# Minibinder variants against the TRM112-like protein

Target, the multifunctional methyltransferase subunit TRM112-like protein: MKLLTHNMLTSKCMKGVTVGYPLKINAFDVKVSEVDFNPEFVSRIIPKLDWNVLYNAAESIGQVEDMPKSIVDDYENNTDFLKKVHRVLLEVEVINGELVCPETGRKFPISNGIPNMLLNEDEV

Starting binder, 64 residues: QHKSKRDIQVDHLYSQAYEIADVFFGDKADEVMKKLGVSEILKKSGGKFGTLAEIIEDNPKLLQ

A model of the two together, with the target as the first chain:
Amino acid sequence: MKLLTHNMLTSKCMKGVTVGYPLKINAFDVKVSEVDFNPEFVSRIIPKLDWNVLYNAAESIGQVEDMPKSIVDDYENNTDFLKKVHRVLLEVEVINGELVCPETGRKFPISNGIPNMLLNEDEV
Amino acid sequence: QHKSKRDIQVDHLYSQAYEIADVFFGDKADEVMKKLGVSEILKKSGGKFGTLAEIIEDNPKLLQ
Repeated sequence: MKLLTHNMLTSKCMKGVTVGYPLKINAFDVKVSEVDFNPEFVSRIIPKLDWNVLYNAAESIGQVEDMPKSIVDDYENNTDFLKKVHRVLLEVEVINGELVCPETGRKFPISNGIPNMLLNEDEV
Repeated sequence: QHKSKRDIQVDHLYSQAYEIADVFFGDKADEVMKKLGVSEILKKSGGKFGTLAEIIEDNPKLLQ
């Protein structure tokens, strides 16, 4: 699971859940792999992110490194900042772990990098 | 009209997949979701959302 995916996932469909966001990450295995850097893609994605959620997720799995706590001004022209975002967003992967609903504690397994978000009928 | 609990879950999972597709594909997000058959996949397998997200994330060339 890439942290881009985590930034967008909710358990809001679950019965009794009002917000269901962000999901807590329990990471058992984390891998970092090279992904080709596309500065235009990273620049377009940044305004669509909840930055605090991304920062806290990266920190919780030991991958925050030197990432700023806030989006820097004029980031489109700041290649160093865009590379930090690219690494955390696309190159860091939770291979095995779980996502946890912040309201109910419901666990969603991550296996082979894939979160299973399926709920039982009685949970919807 | 009244939706089943499965239909509610499928709509929610579809909305999450669409948000990812919008990030990667913008105006083409609907087209990509249809080409990948995301609605059919969610109805059959349900909840292998990460596989769909990875396919969407790995196809950035549709944005270029």

The target site includes hydrophobic helix residues (Leu4, Met8, Phe41, Ile45) alongside polar Thr5 and basic Arg44 and Lys48. Loops contribute Lys2, Leu9, Thr10 and much of the stretch from Asn112 to Val124, while a strand carries acidic Glu93.

All structures and outcomes here come from a prediction model, not from experiments. The starting binder, the initial lead, has no reliable placement on the target.

## 1. V23A + A53G

Predicted affinity is about unchanged. The model does place this design: binder Ala23, in helix 1, rests against target Ile45 and Lys48, and its backbone hydrogen-bonds to Arg44. Binder Gly53, in helix 4, makes no consistent contact. The starting sequence remains the current lead.

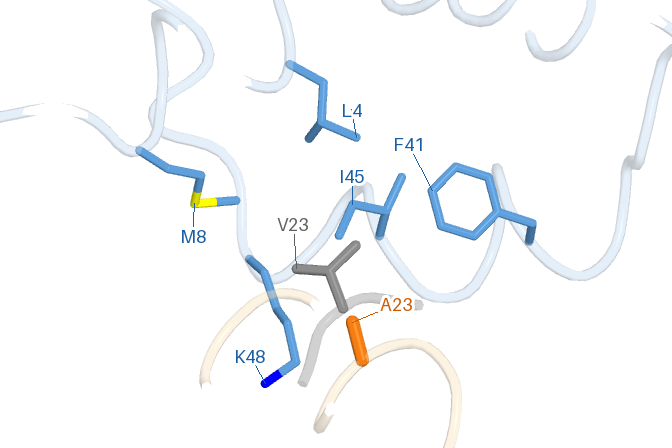
V23A, with the old side chain in gray, the new one in orange, and target Leu4, Met8, Phe41, Ile45 and Lys48 in blue. These views use one predicted model apiece and draw its polar contacts as dashes; the description keeps to bonds found in a majority of the models.

## 2. V23D + E54N

This design is less likely to bind, by the model. It adds a negative charge to helix 1 and removes one from helix 4. Neither it nor the current lead docks reliably, so contacts cannot explain the loss.

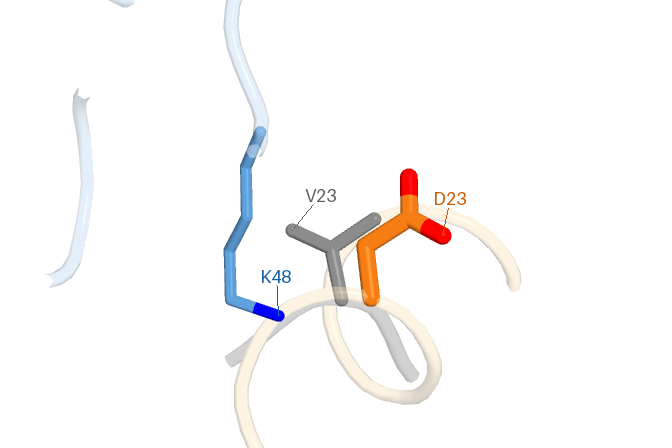
V23D and target Lys48, with the old binder laid onto the new pose.

## 3. I20L + F24M

Predicted affinity rises, and this becomes the current lead. Helix 1 now has a defined seat: binder Leu20 lies against target Leu4 and Met8, while binder Met24 meets target Leu4 and Phe41 and hydrogen-bonds through its backbone to Arg44. Both positions stay hydrophobic, so better shape fit is a plausible cause, though neither mutation is tested alone.

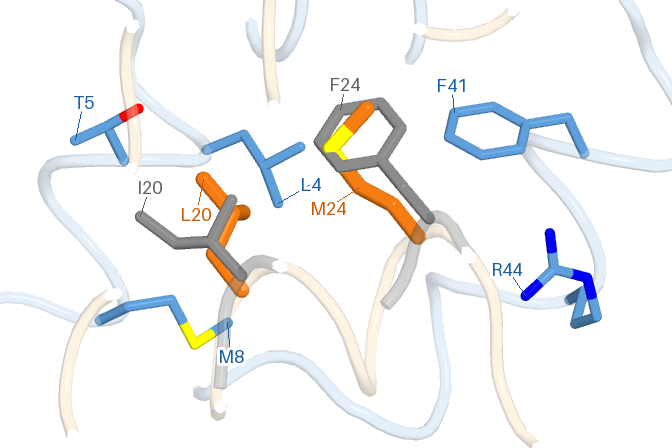
I20L + F24M with target Leu4, Thr5, Met8, Phe41 and Arg44.

## 4. L13I + Q16F

The predicted effect is negative. In the current lead's helix 1, Leu13 grazes target Met117, and Gln16 contacts target Leu9 and hydrogen-bonds to the Thr10 backbone. The variant has no dependable placement. A bulky ring or a beta-branched side chain may disturb how the helix sits.

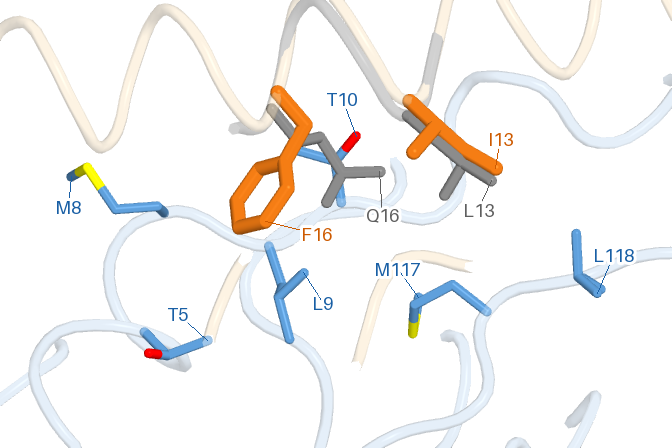
L13I + Q16F with target residues including Leu9, Thr10 and Met117.

## 5. I8W

Predicted affinity falls. Binder Ile8, in helix 1, nestles against target Val124, whereas tryptophan only brushes target Cys13. Binder Gln9 gains contact with target Leu118, but binder Lys5 loses its hydrogen bond to the Val124 backbone. The large ring seems a poor match for the target's C-terminus.

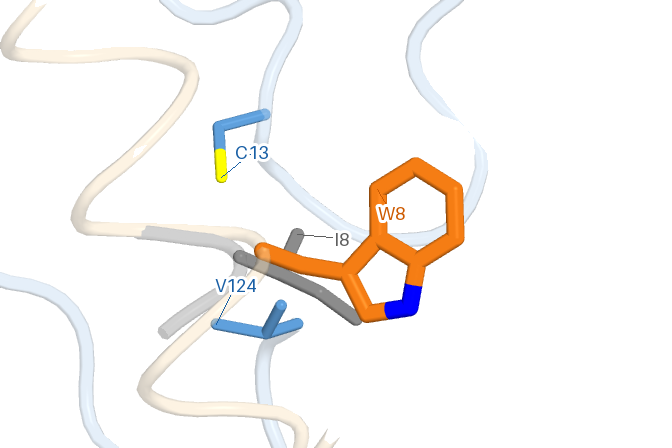
I8W with target Cys13 and Val124.

## 6. E19V + T51S

The predicted effect is neutral, and the current lead stays. In helix 1, binder Val19 makes fuller contact with target Met8 than glutamate does. In helix 4, binder Thr51 leans on target Pro115, but the smaller serine only skims Pro115 and Leu9. The gain and loss may cancel.

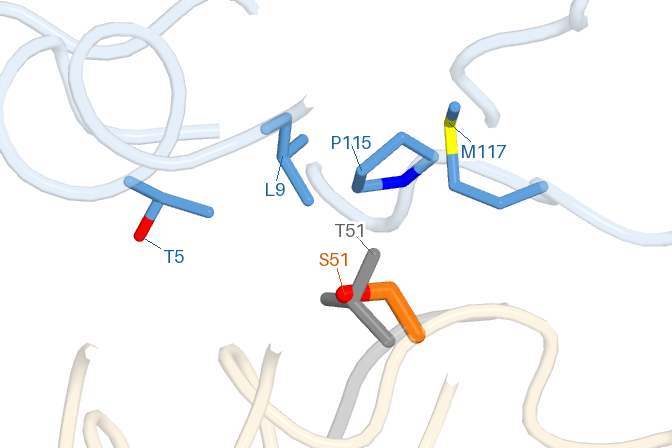
T51S with target Thr5, Leu9, Pro115 and Met117.

## 7. V23Y

By the model, binding becomes less likely. Binder Val23 fits among target Met8, Ile45 and Lys48, with a backbone hydrogen bond to Arg44. With tyrosine, the complex is no longer well defined. Since alanine is tolerated in design 1, limited room is a reasonable inference.

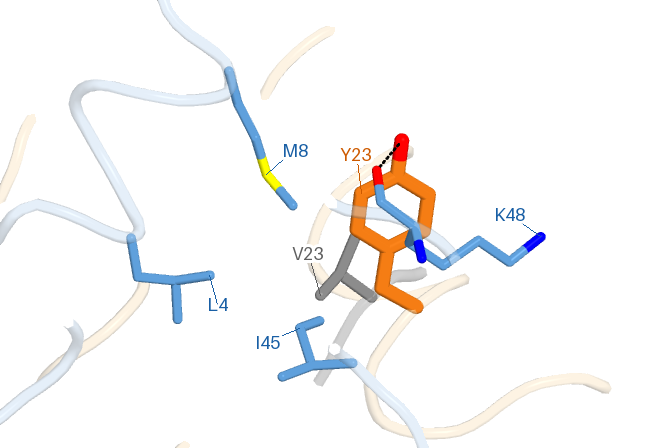
V23Y with target Leu4, Met8, Ile45 and Lys48.

## 8. Q16E + M24K

Predicted affinity falls sharply, and the model cannot settle on a placement. Lysine puts a charge where binder Met24 meets hydrophobic target Leu4 and Phe41. Glutamate removes the hydrogen-bond donor of binder Gln16, which lies by the target Thr10 backbone. Burying either charge could be costly.

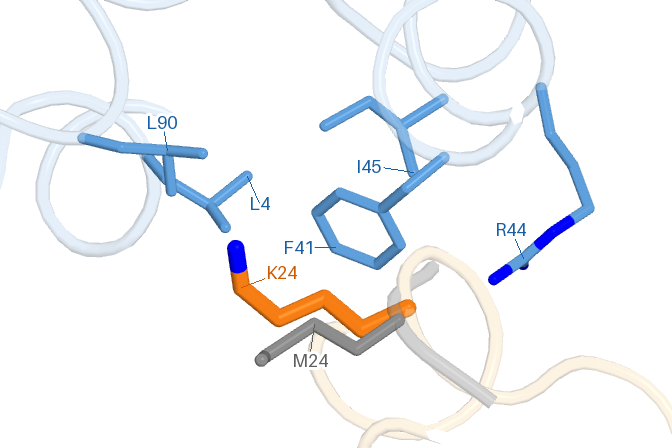
M24K laid onto the earlier design's pose, with target Leu4, Phe41, Arg44, Ile45 and Leu90.

## 9. G26N

This mutation has a negative predicted effect. Gly26, in a binder loop, hardly reaches target Arg44 and Lys48, while asparagine hydrogen-bonds to both and lies along Arg44. These added contacts do not explain the loss. Perhaps the loop needs glycine's backbone freedom.

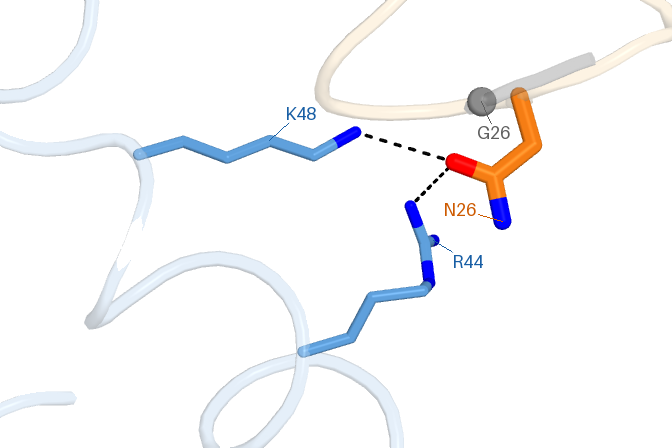
G26N with target Arg44 and Lys48.

## 10. G46P

Predicted affinity rises sharply, making this the current lead. In helix 4, proline turns glycine's glancing contact with target Leu118 into real packing. Helix 1 benefits too: binder His12, Leu20 and Val23 gain contact with target Thr10, Thr5 and Leu4, respectively. The ring adds nonpolar surface and may also hold the backbone in a suitable shape.

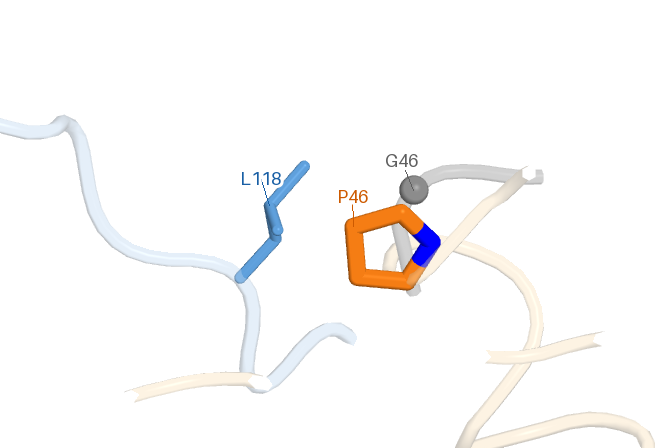
G46P with target Leu118.

## 11. L20K + F49W

The design is far less likely to bind, by the model. Binder Trp49, in helix 4, keeps phenylalanine's contacts with target Leu9 and Met117. Binder Lys20 still meets target Thr5 and Met8 and adds a hydrogen bond to Thr5, but loses Leu4.

Binder Met24 also leaves target Leu4, and binder His12 loses packing and a hydrogen bond with target Thr10, although binder Val23 regains its backbone bond to target Arg44. Charge on a hydrophobic patch is the likelier cause, but it is not isolated.

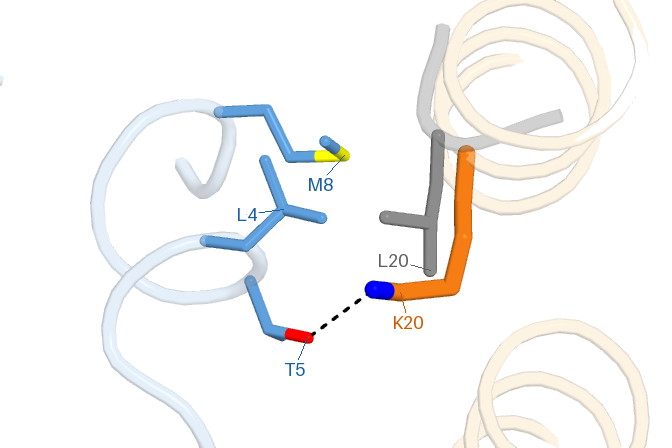
L20K with target Leu4, Thr5 and Met8.

## 12. Q16W + L20T

The predicted effect is strongly negative. Binder Trp16 spreads over target Leu9, Thr10 and Met117 without glutamine's hydrogen bond. Binder Thr20 only grazes target Met8, where leucine covers Leu4, Thr5 and Met8. Binder His12 and Glu54 also lose contacts with target Thr10 and Ile114, respectively. Threonine is probably too short and polar here, though tryptophan may share the blame.

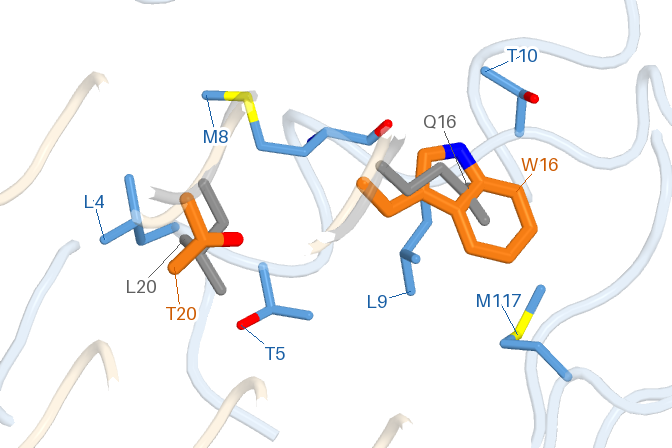
Q16W + L20T with target Leu4, Thr5, Met8, Leu9, Thr10 and Met117.

## 13. G47E

Predicted affinity holds about steady, and the current lead is kept. As glycine or glutamate, this helix 4 position makes only marginal contact with target Leu118, suggesting that it lies at the interface's edge.

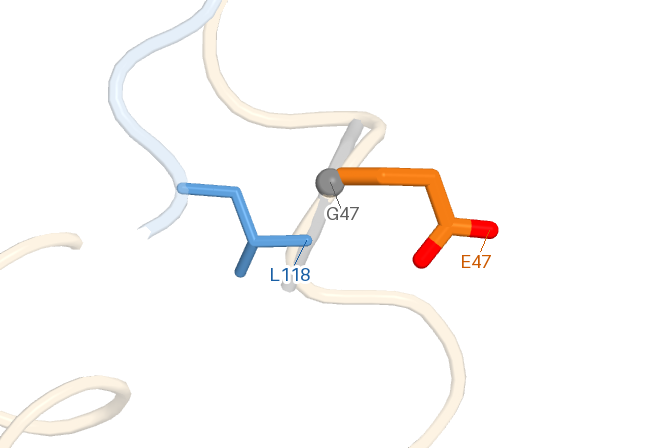
G47E with target Leu118.

## 14. M24Y + E54K

The model finds this design more likely to bind, and it becomes the current lead. Binder Tyr24 keeps target Leu4, gives up Phe41, and hydrogen-bonds to both the backbone and side chain of Thr5. Binder Lys54 replaces a like-charge pairing with a salt bridge to target Glu93, and contacts Gly113 as well as Ile114.

Binder Glu57 gains contact with target Met1 and a backbone hydrogen bond to Lys2. In exchange, binder Asp58 approaches the like charge of target Glu93, binder His12 loses packing and a hydrogen bond with target Thr10, and binder Leu20 leaves target Leu4. Either mutation could account for the net gain.

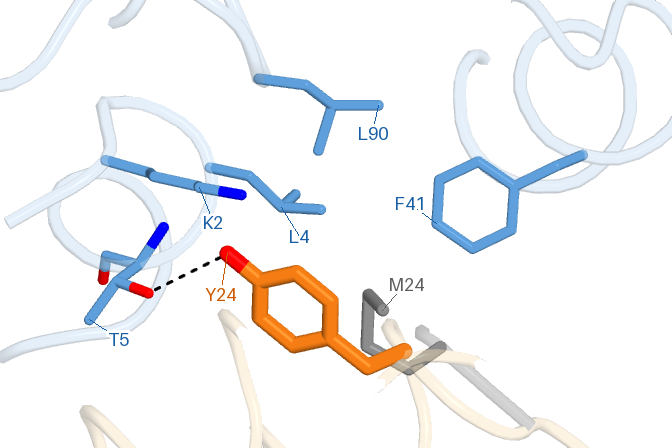
M24Y with target Lys2, Leu4, Thr5, Phe41 and Leu90.

## 15. F49L + K54R

Predicted affinity falls. Binder Leu49 retains target Met117 but no longer reaches Leu9. Binder Arg54 keeps the salt bridge to target Glu93 and the Ile114 contact, but loses Gly113. Also gone are binder Tyr24's bond to the target Thr5 backbone, binder Glu57's contact with target Met1, and binder Asp58's salt bridge to target Lys2. Shape appears to matter even when charge and hydrophobic character are conserved.

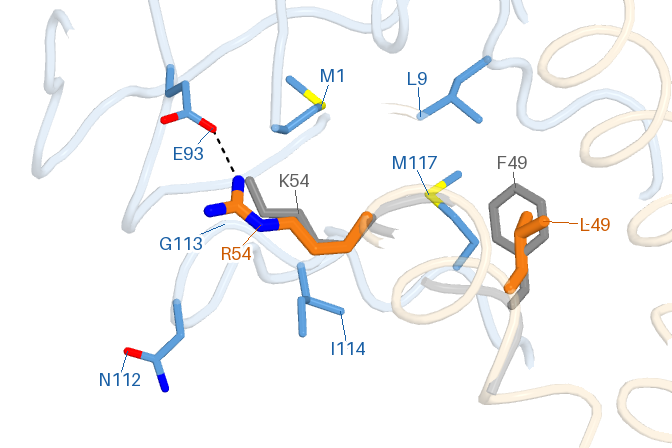
F49L + K54R with target residues including Leu9, Glu93, Gly113, Ile114 and Met117.

## 16. Q16A

The design is about as likely to bind, by the model, so the current lead stands. Alanine gives up binder Gln16's contact with target Leu9 and its bond to the Thr10 backbone, so these appear dispensable. The losses in designs 4, 8 and 12 more plausibly reflect added bulk, charge or the accompanying mutations.

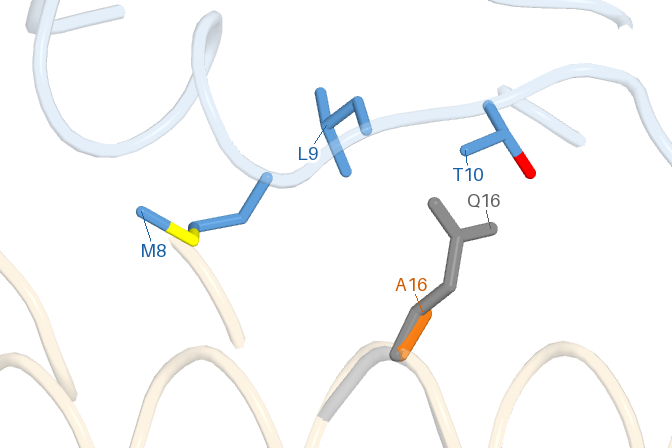
Q16A with target Met8, Leu9 and Thr10.

## The best design and what the predictions favor

Design 14 ranks best, differing from the start by I20L + F24Y + G46P + E54K. Its interface is confidently modelled, and its predicted affinity is far above the start's.

Final sequence: QHKSKRDIQVDHLYSQAYELADVYFGDKADEVMKKLGVSEILKKSPGKFGTLAKIIEDNPKLLQ

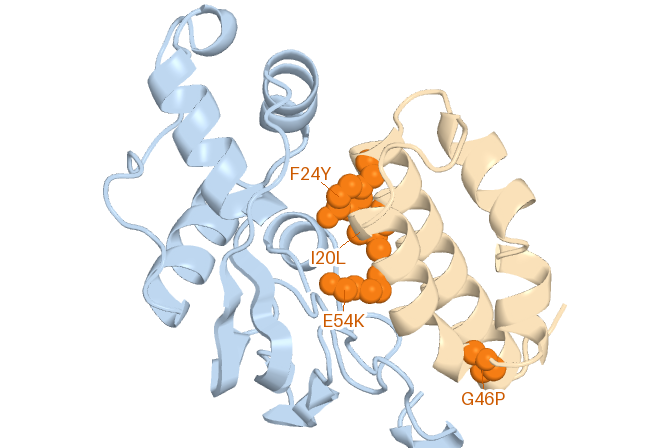
The whole final complex, with the target pale blue, the binder pale orange, and side chains that differ from the start as orange spheres.

On binder helix 1, the predictions favor a mostly hydrophobic face against target Leu4, Thr5 and Met8. That means leucine at 20, a compact side chain such as valine at 23, and an uncharged one at 24, where tyrosine can also hydrogen-bond to Thr5. Binder Ile8 suits target Val124, and binder Asp22 pairs with target Lys48.

On helix 4, proline at 46 against target Leu118 has the clearest support, since it is tested alone. Paired mutations point to phenylalanine at 49, spanning target Leu9 and Met117, and lysine at 54, facing target Glu93. Binder position 16 tolerates alanine, and 47 tolerates glutamate.

The predictions disfavor large rings at binder positions 8 and 23, and asparagine in place of Gly26. With less certainty, because those mutations come in pairs, they also argue against charge at 20, 23 or 24 and a short polar side chain at 20.